The target was a PRD domain-containing protein from Bacillaceae.

Target sequence: MVQVQERLKILLEANVITKEASKIAAEAADRLGAQAPQAPLDMLITHLATALTRLERGEELEAPPESMFKEVQQSVYLQNAMEEIRWVENRLGSILPEKEQKFLQLHYVSNFQQMGGRSL

Starting nanobody, numbered sequentially like the target: EVQLVESGGGQVETGGSLRLSCQASGSPLSRYIMAWFRQRPGKEREFVATISRGGDSITYGSSVKGRFTISRDNAKSTVYLQMNSLKPEDTAVYYCYALGDWDESWGQGTQVTVSS

This is the structural model for those sequences.
């Protein structure tokens, strides 16, 4: 968690993310617990904070390559990812745009896959 | 995926100047917010400067403001850090960083050493 706070501090100092986005992203990281692997967690938190910042600033996300999301839709971790995204939406008080939800699904699924070590 | 390579580091005396370059490849530079970070021996990586995709929004770390200038040339796929009035405490490995909408990338770093 120390490295999560350092990453968020850096992005906040650089004006890449907002204070509210940083706060929500830190809370989301805490929900994954101490066992979350560092590199996927850093990617997740960075892109969650920037997604929330885009929403706050009225900015749009470029469409991601569709091929990136096919494997996500088939993951056994998709429901875990959806639960976290719903938590973010409840905490935020609004529903995230579909493009942002799809990107966050990718990052959350990646985190759960590495946390679980599941064989397919 | 964007790849970043820093260059222009070296040794310089206190009060001197260096210009760092960061060459991007594999994706258009214009898609990325670009930044410089640095890491002194035994310390955590710290923010130096950020420049928006279009170059119209720039932020500096408090320890370098007024001495360092970040710029970008999207046509040449290059980001620069002009470092003036260098001090021994500016000695560090300097890293180029790219942040896009769905990816990020770090350069390998370039050493800057400022002697007394």
């Amino acid at each position: 968690m120390v490295q999560v706070q350092e990453r968020l501090k850096i992005l906040l100092e650089a004006n890449v993310i907002t204070k509210e986005a940083s706060k929500i992203a830190a809370e989301a990281a805490d929900r994954l617990g101490a066992q979350a692997p560092q590199a996927p967690l850093d990617m997740l938190i960075t892109h969650l904070a920037t997604a929330l910042t885009r929403l706050e600033r009225g900015e749009e996300l470029e469409a991601p390559p569709e091929s990136m999301f096919k494997e996500v839709q088939q993951s056994v971790y998709l429901q875990n990812a959806m639960e976290e995204i719903r938590w973010v939406e409840n905490r935020l008080g609004s529903i995230l745009p579909e493009k942002e939800q799809k990107f966050l699904q990718l990052h959350y699924v990646s985190n759960f896959q590495q946390m679980g070590g599941r064989s397919l | 995926e964007v790849q970043l390579v820093e260059s222009g580091g070296g040794q310089v005396e206190t009060g001197g100047s260096l210009r760092l370059s960061c060459q991007a490849s594999g994706s258009p530079l214009s898609r990325y917010i670009m930044a410089w970070f640095r890491q002194r021996p035994g310390k955590e990586r710290e923010f130096v400067a950020t420049i928006s995709r279009g170059g119209d929004s720039i932020t500096y770390g408090s320890s370098v403001k007024g001495r360092f200038t970040i710029s970008r040339d999207n046509a040449k796929s290059t980001v620069y850090l002009q470092m003036n009035s260098l001090k021994p405490e500016d000695t560090a490995v300097y890293y180029c960083y790219a942040l896009g909408d769905w990816d990020e990338s770090w350069g390998q770093g370039t050493q800057v050493t400022v002697s007394s």

All structures and binding effects were computed rather than measured, and they may be mistaken.

The predicted effect of the binder mutation p.Trp102Gln was a large loss of target engagement relative to the starting design. In CDR3, Trp102 had rested against target Phe103, whereas the mutant could not be placed reliably. A small, polar amide was probably a poor substitute for the broad indole ring. The starting design remained the incumbent.

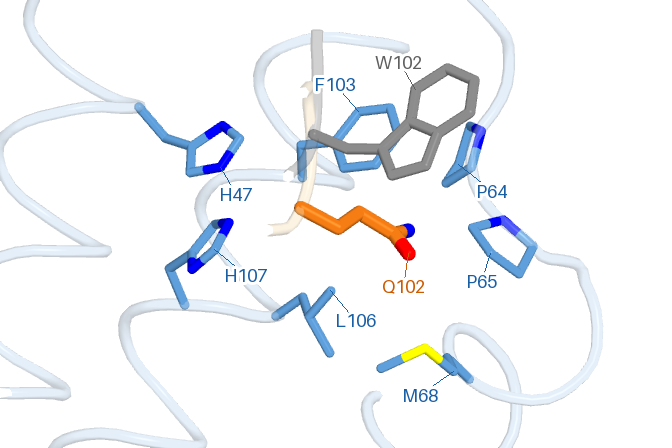
The p.Trp102Gln site near target His47, Pro64, Pro65 and Phe103, with the old side chain gray, the new one orange and target residues blue. These views use one predicted model apiece and draw its polar contacts as dashes; the text follows the consensus of the predictions, so the two can differ.

Given p.Arg53Lys+p.Asp101Gln, predicted binding rose, and this mutant became the incumbent. Neither residue at CDR2 position 53 made steady contact. In CDR3, Asp101 had formed a salt bridge with target Arg54 but lay close to the like charge of target Glu62. Gln101 gave up the bridge, packed against Glu62 and kept the other contacts with target His47, Leu61 and Glu62. Relief of repulsion was a plausible explanation, although neither mutation was tested alone.

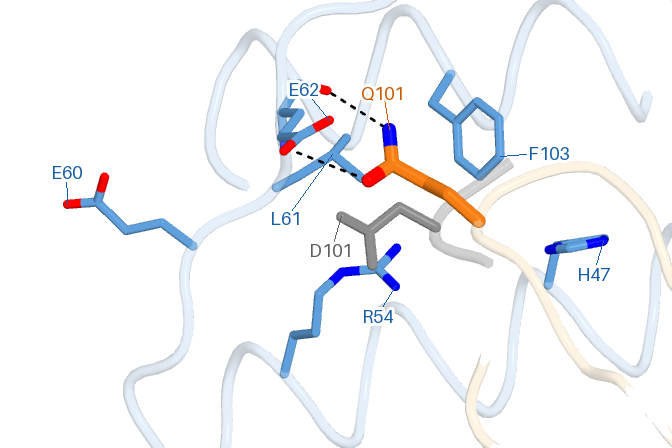
The p.Asp101Gln site with target His47, Arg54, Leu61 and Glu62.

With p.Ile33Phe+p.Tyr97His+p.Leu99Glu+p.Gln101Ser in place, predicted binding fell steeply, and the incumbent stood. No dependable pose emerged. The mutations had disturbed Tyr97 against target Leu11, Leu99 against target Thr46, Gln101 along the target's Leu61–Glu62 loop, and the light touch of Ile33 on target Val16. Their separate costs could not be resolved.

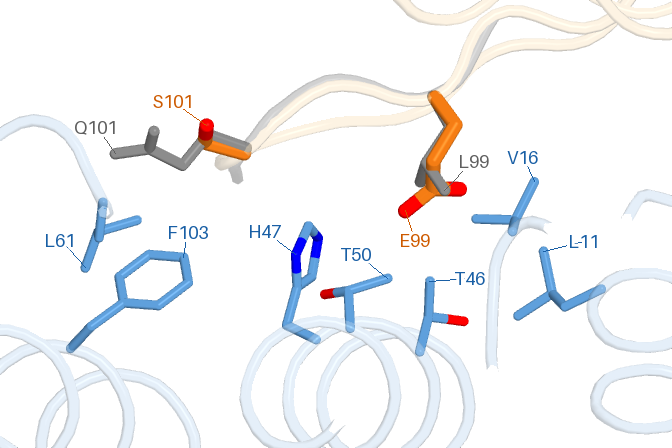
The p.Gln101Ser and p.Leu99Glu sites near target Thr46, His47 and Leu61, with the mutant laid onto the earlier pose.

After p.Asp103Phe, the binder was expected to bind much as before, and the mutation was not kept. This CDR3 aspartate had only grazed target Met43 and His47, while the new ring packed against target Pro65 and Phe103. Elsewhere, Gln101 and Trp102 gained contacts, but framework Glu44 lost a salt bridge to target Lys9 and Phe47 left target Glu13. The gains and losses may have cancelled.

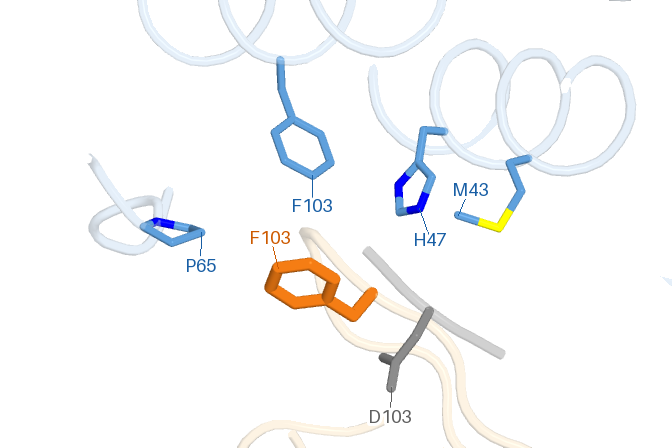
The p.Asp103Phe site with target Met43, His47, Pro65 and Phe103.

Modelled engagement with p.Arg31Lys was comparable to that of the incumbent, which was retained. The exchange preserved a positive charge in CDR1, and neither side chain held a steady contact. Binder Trp102 picked up target Pro65 without evident benefit.

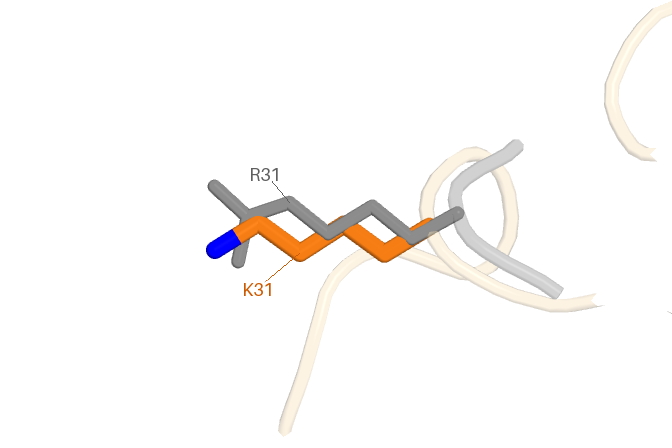
The p.Arg31Lys site, with no target residue near enough to be drawn.

Predicted binding rose with p.Leu99Lys, which was carried forward. Leucine had packed against target Thr46, and the longer lysine reached target Thr50 as well, despite approaching the positive charge of target Arg54. Nearby, Gln101 exchanged its backbone hydrogen bond to target His47 for one to Arg54 and added another to the backbone of target Glu60. Binder Glu44 and Glu104 each lost a contact. A long chain with a polar tip appeared to suit this threonine-bearing helix and may have helped to reseat CDR3.

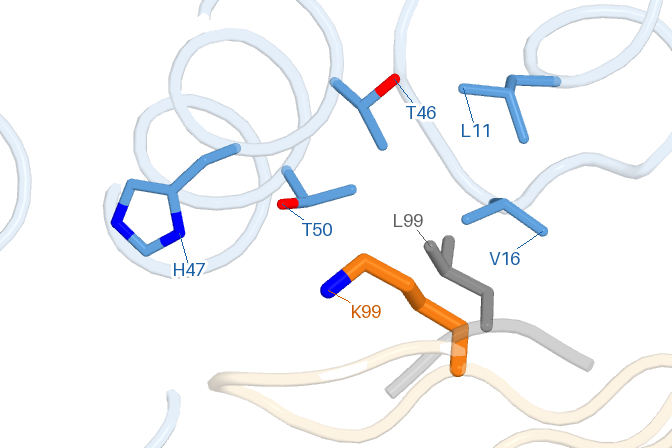
The p.Leu99Lys site with target Thr46, His47 and Thr50.

With p.Gln101Leu+p.Trp102Asn in place, computed binding collapsed, leaving no credible pose and no change of incumbent. Gln101 had bonded to the backbone of target Glu60 and Glu62, while Trp102 had lain among target His47, the Glu62–Pro65 loop, Lys99, Glu100 and Phe103. A leucine side chain cannot form hydrogen bonds and asparagine offers little surface, so either mutation could have been responsible.

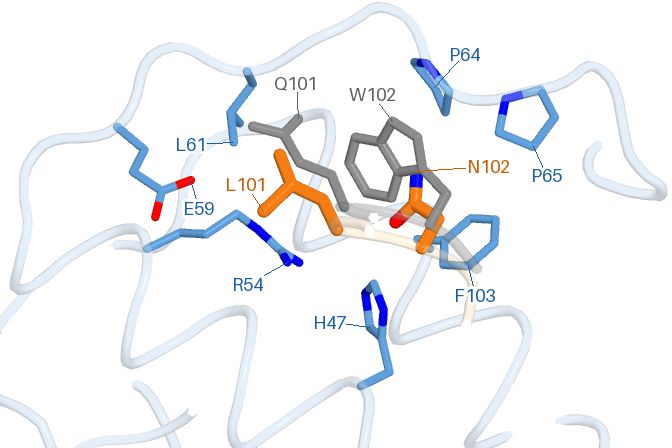
The p.Gln101Leu and p.Trp102Asn sites near target Arg54, Leu61, Pro64 and Phe103, with the mutant laid onto the earlier pose.

After p.Arg31Lys+p.Lys53Gly+p.Thr59Pro+p.Glu104Gln, the binder was expected to bind far more loosely, and the mutant, whose placement was uncertain, was discarded. Positions 31, 53 and 59 had only brushed the target, but CDR3 Glu104 had formed a salt bridge with target Arg7 that neutral glutamine could not reproduce. Glycine and proline might also have altered the CDR2 backbone.

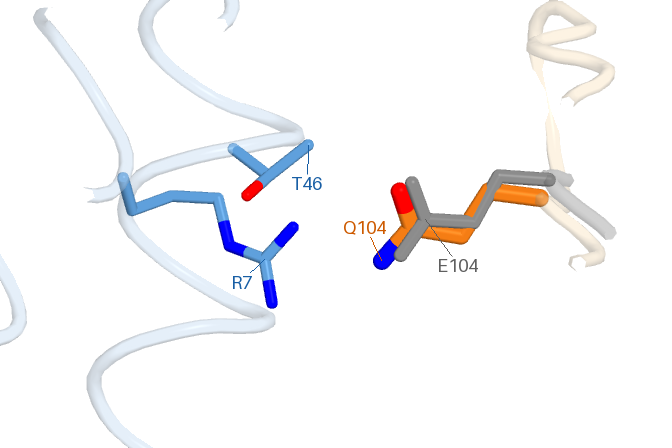
The p.Glu104Gln site with target Arg7 and Thr46.

The modelled effect of p.Thr59Arg+p.Gln101Arg was reduced engagement, so the incumbent stayed. Arg59 turned a marginal CDR2 contact into a hydrogen bond with target Asn15. Arg101 gained a salt bridge with target Glu100, but sat beside the like charge of target Arg54 and lacked glutamine's hydrogen bonds to Arg54 and Glu60. The pose shifted, and binder Lys99 left target Thr50. The new polar contacts apparently did not repay these losses.

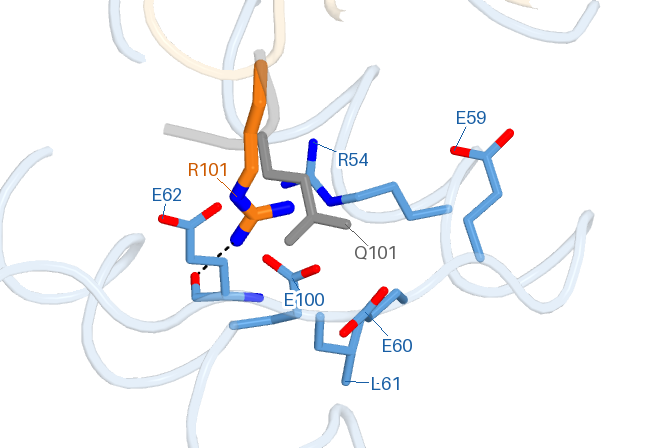
The p.Gln101Arg site with target Arg54, Glu60, Glu62 and Glu100.

Given p.Arg31Lys+p.Thr50Leu+p.Ile58Thr+p.Tyr97Trp, predicted binding rose, and all four mutations entered the incumbent. In CDR2, Thr50 had hydrogen-bonded to the backbone of target Ala14. Leu50 instead packed against target Ile10, and binder Ser57 took over the bond. At the base of CDR3, Trp97 lay on target Thr46, whereas tyrosine had lain on target Leu11. Lys31 met target Glu62, and position 58 still made no steady contact. Framework Phe47 replaced Phe37 against Ile10, Ile33 settled on target Val16, and Glu44 no longer lay near the like charge of target Glu6. Better nonpolar packing may have driven the gain, but no single mutation could be credited.

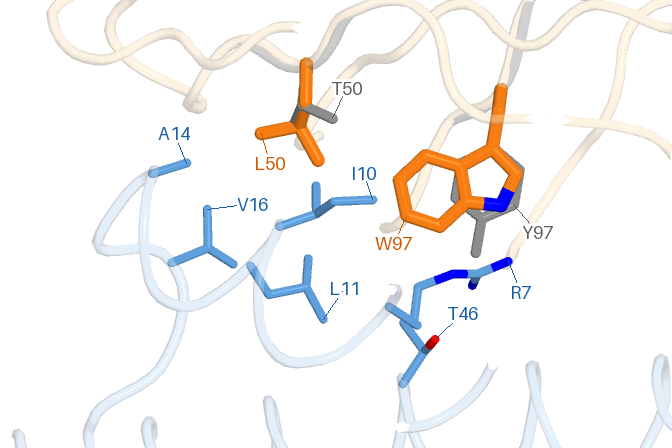
The p.Thr50Leu and p.Tyr97Trp sites with target Ile10, Leu11, Ala14 and Thr46, with the old binder laid onto the new pose.

With p.Lys99Leu in place, predicted binding fell sharply, and lysine was kept. In the incumbent it had packed against target Thr46 and His47 and hydrogen-bonded to His47, whereas leucine retained only Thr46. Binder Lys31, Leu50 and Trp97 also lost their contacts, although Glu104 regained its bridge to target Arg7. This isolated reversal suggested that lysine supported the seating of the wider interface.

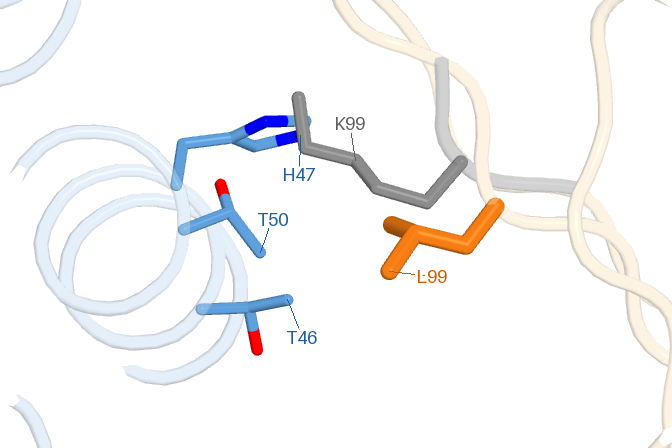
The p.Lys99Leu site with target Thr46, His47 and Thr50.

After p.Leu50Thr+p.Trp97Tyr+p.Lys99Leu+p.Gln101Asp, the binder was expected to bind much more loosely, and the incumbent held. These returns to the starting residues shifted the pose. Binder Thr50 and Tyr97 made only glancing contacts, and Leu99 did not engage target His47. Asp101 recovered its salt bridge with target Arg54 but not glutamine's bonds to the target loop backbone. That bridge evidently could not make up for the rest.

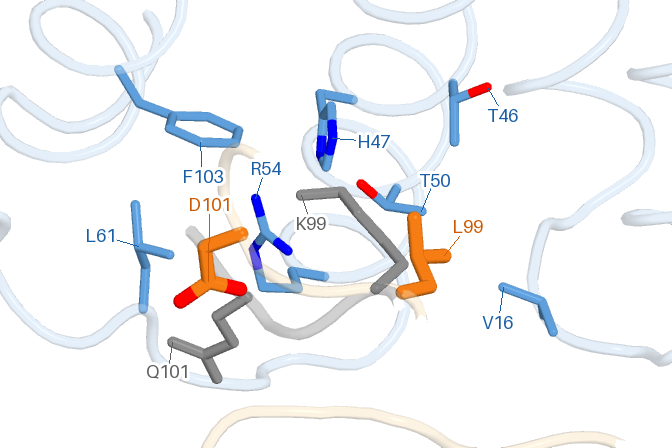
The p.Gln101Asp and p.Lys99Leu sites with target Thr46, His47, Arg54 and Leu61.

Computed engagement with p.Pro28Thr+p.Gly100Ser was reduced, and neither mutation was adopted. Neither position, in CDR1 and CDR3 respectively, made steady contact before or after. Yet the pose moved, Phe47 and Leu50 left target Ile10, and Glu44 again approached target Glu6. An indirect effect on loop shape was possible, since proline and glycine both have unusual backbone preferences.

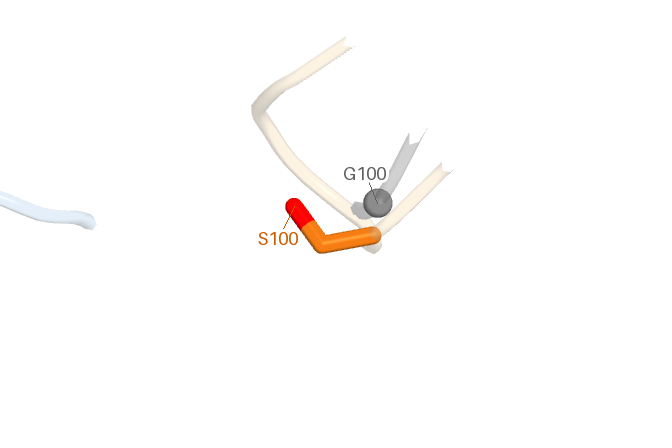
The p.Gly100Ser site, with no target residue within drawing range.

Predicted binding dropped greatly with p.Leu50Phe+p.Gly100Phe, which gave no trustworthy pose and was set aside. Leu50 had fitted against target Ile10, while Gly100 had no steady partner. A rigid ring might have crowded the first site or distorted CDR3 at the second.

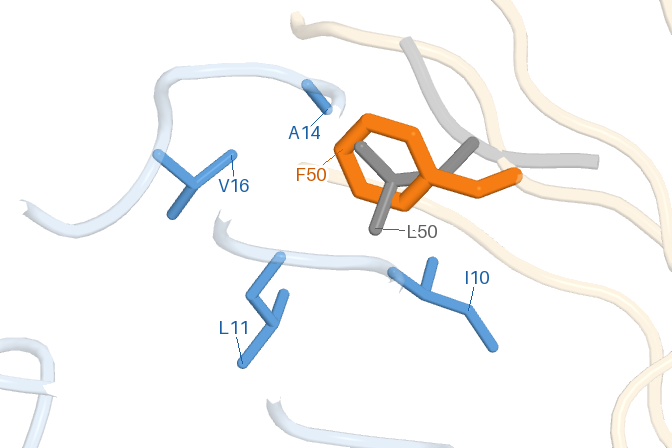
The p.Leu50Phe site with target Ile10, Leu11, Ala14 and Val16.

With p.Ser52Thr+p.Lys99Arg+p.Gln101Asn+p.Glu104Asn in place, modelled binding fell far below that of the incumbent, which remained. The mutant found no convincing placement. Ser52 and Glu104 had made little or no contact, but Lys99 and Gln101 had bonded to target His47 and the Glu60–Glu62 backbone, respectively. Arginine's bulkier tip and asparagine's shorter reach may have spoiled that geometry despite their similar chemistry.

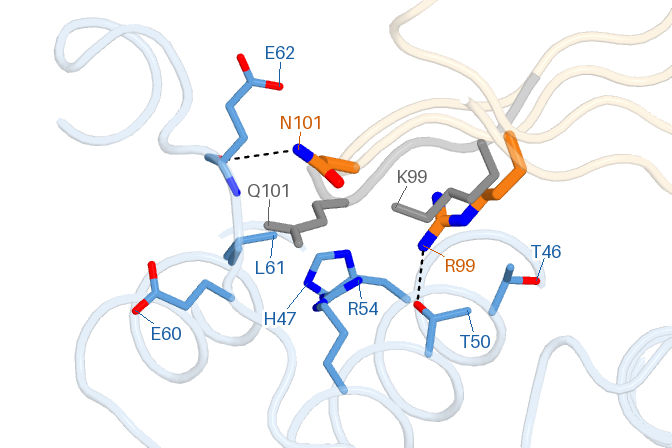
The p.Gln101Asn and p.Lys99Arg sites with target His47, Arg54, Glu60 and Glu62.

After p.Gly100Asn, the binder was expected to bind far more weakly, and glycine stayed. The mutant could not be positioned with confidence, and direct contacts offered no explanation. Since this mutation stood alone, it strengthened the inference that CDR3 needed glycine's compactness or backbone freedom between Lys99 and Gln101.

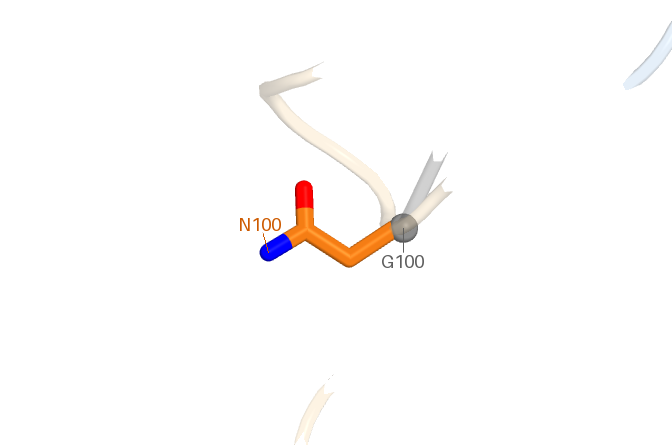
The p.Gly100Asn site, with no target residue close enough to show.

The predicted effect of p.Lys99Arg+p.Trp102Tyr was a large reduction in engagement, and the incumbent was unchanged. Arg99 kept target Thr46 but lost His47. Tyr102 bonded to the backbone of target Glu62 and Ala63 and retained Pro64 and Phe103, but no longer packed against target His47, Pro65, Lys99 or Glu100. The pose shifted, and Gln101 lost its hydrogen bond to target Arg54. The smaller ring seemed to fill the site less well, although arginine could have shared the blame.

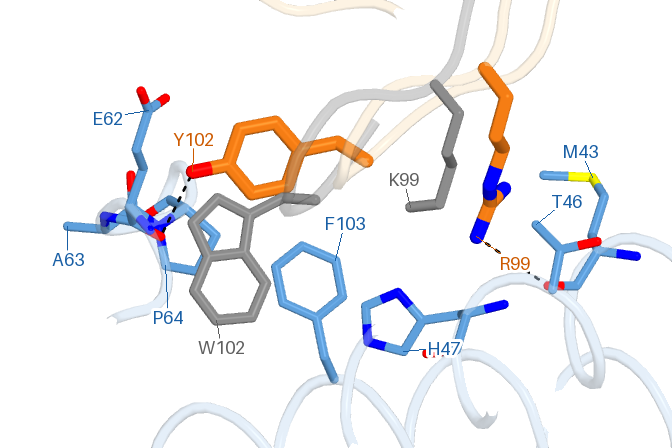
The p.Trp102Tyr and p.Lys99Arg sites with target Thr46, His47, Pro64 and Phe103.

Given p.Ile33Lys, predicted binding dropped steeply, no reliable pose was found, and the mutation was rejected. Ile33 in CDR1 had packed against target Val16. A charged side chain was probably ill suited to that nonpolar contact.

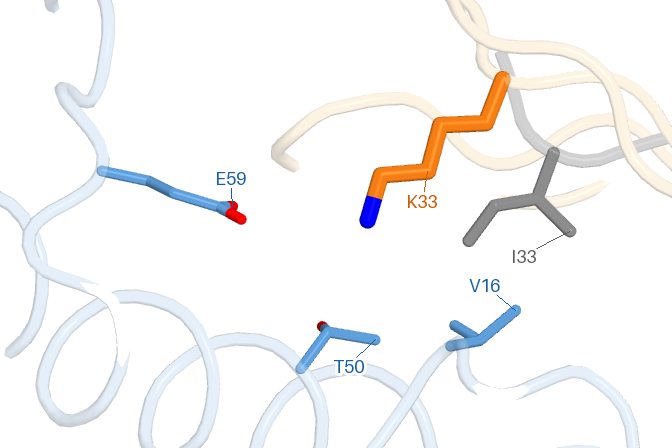
The p.Ile33Lys site with target Val16, Thr50 and Glu59.

The best design overall carried p.Arg31Lys+p.Thr50Leu+p.Arg53Lys+p.Ile58Thr+p.Tyr97Trp+p.Leu99Lys+p.Asp101Gln. It was predicted to bind far better than the starting nanobody, through a confidently modelled interface.

Final sequence: EVQLVESGGGQVETGGSLRLSCQASGSPLSKYIMAWFRQRPGKEREFVALISKGGDSTTYGSSVKGRFTISRDNAKSTVYLQMNSLKPEDTAVYYCWAKGQWDESWGQGTQVTVSS

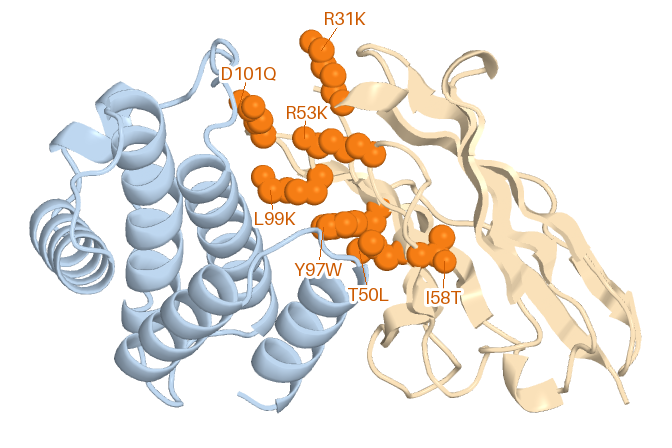
The whole final complex, with the target pale blue, the binder pale orange and side chains that differ from the start as orange spheres.

The predictions favored an interface centered on CDR3. Binder position 102 was best served by tryptophan, spread between target His47, the Pro64–Pro65 loop and Phe103. Position 101 favored glutamine, neutral between target Arg54 and Glu62 and long enough to bond to the loop backbone. Position 99 favored lysine, which lay along target Thr46 and bonded to His47, with glycine kept at position 100.

Around this core, the models favored nonpolar packing, with Ile33 on target Val16, Phe47 and Leu50 on target Ile10, and Trp97 on target Thr46, although Leu50 and Trp97 were never tested singly. Ser57 and Thr59 added hydrogen bonds to target Ala14 and Glu13, and Lys31 rested on target Glu62. The predictions argued against a smaller residue at binder position 102, leucine at 99, a side chain at 100 or a charge at 33, and against trading the hydrogen bonds of Gln101 for a salt bridge.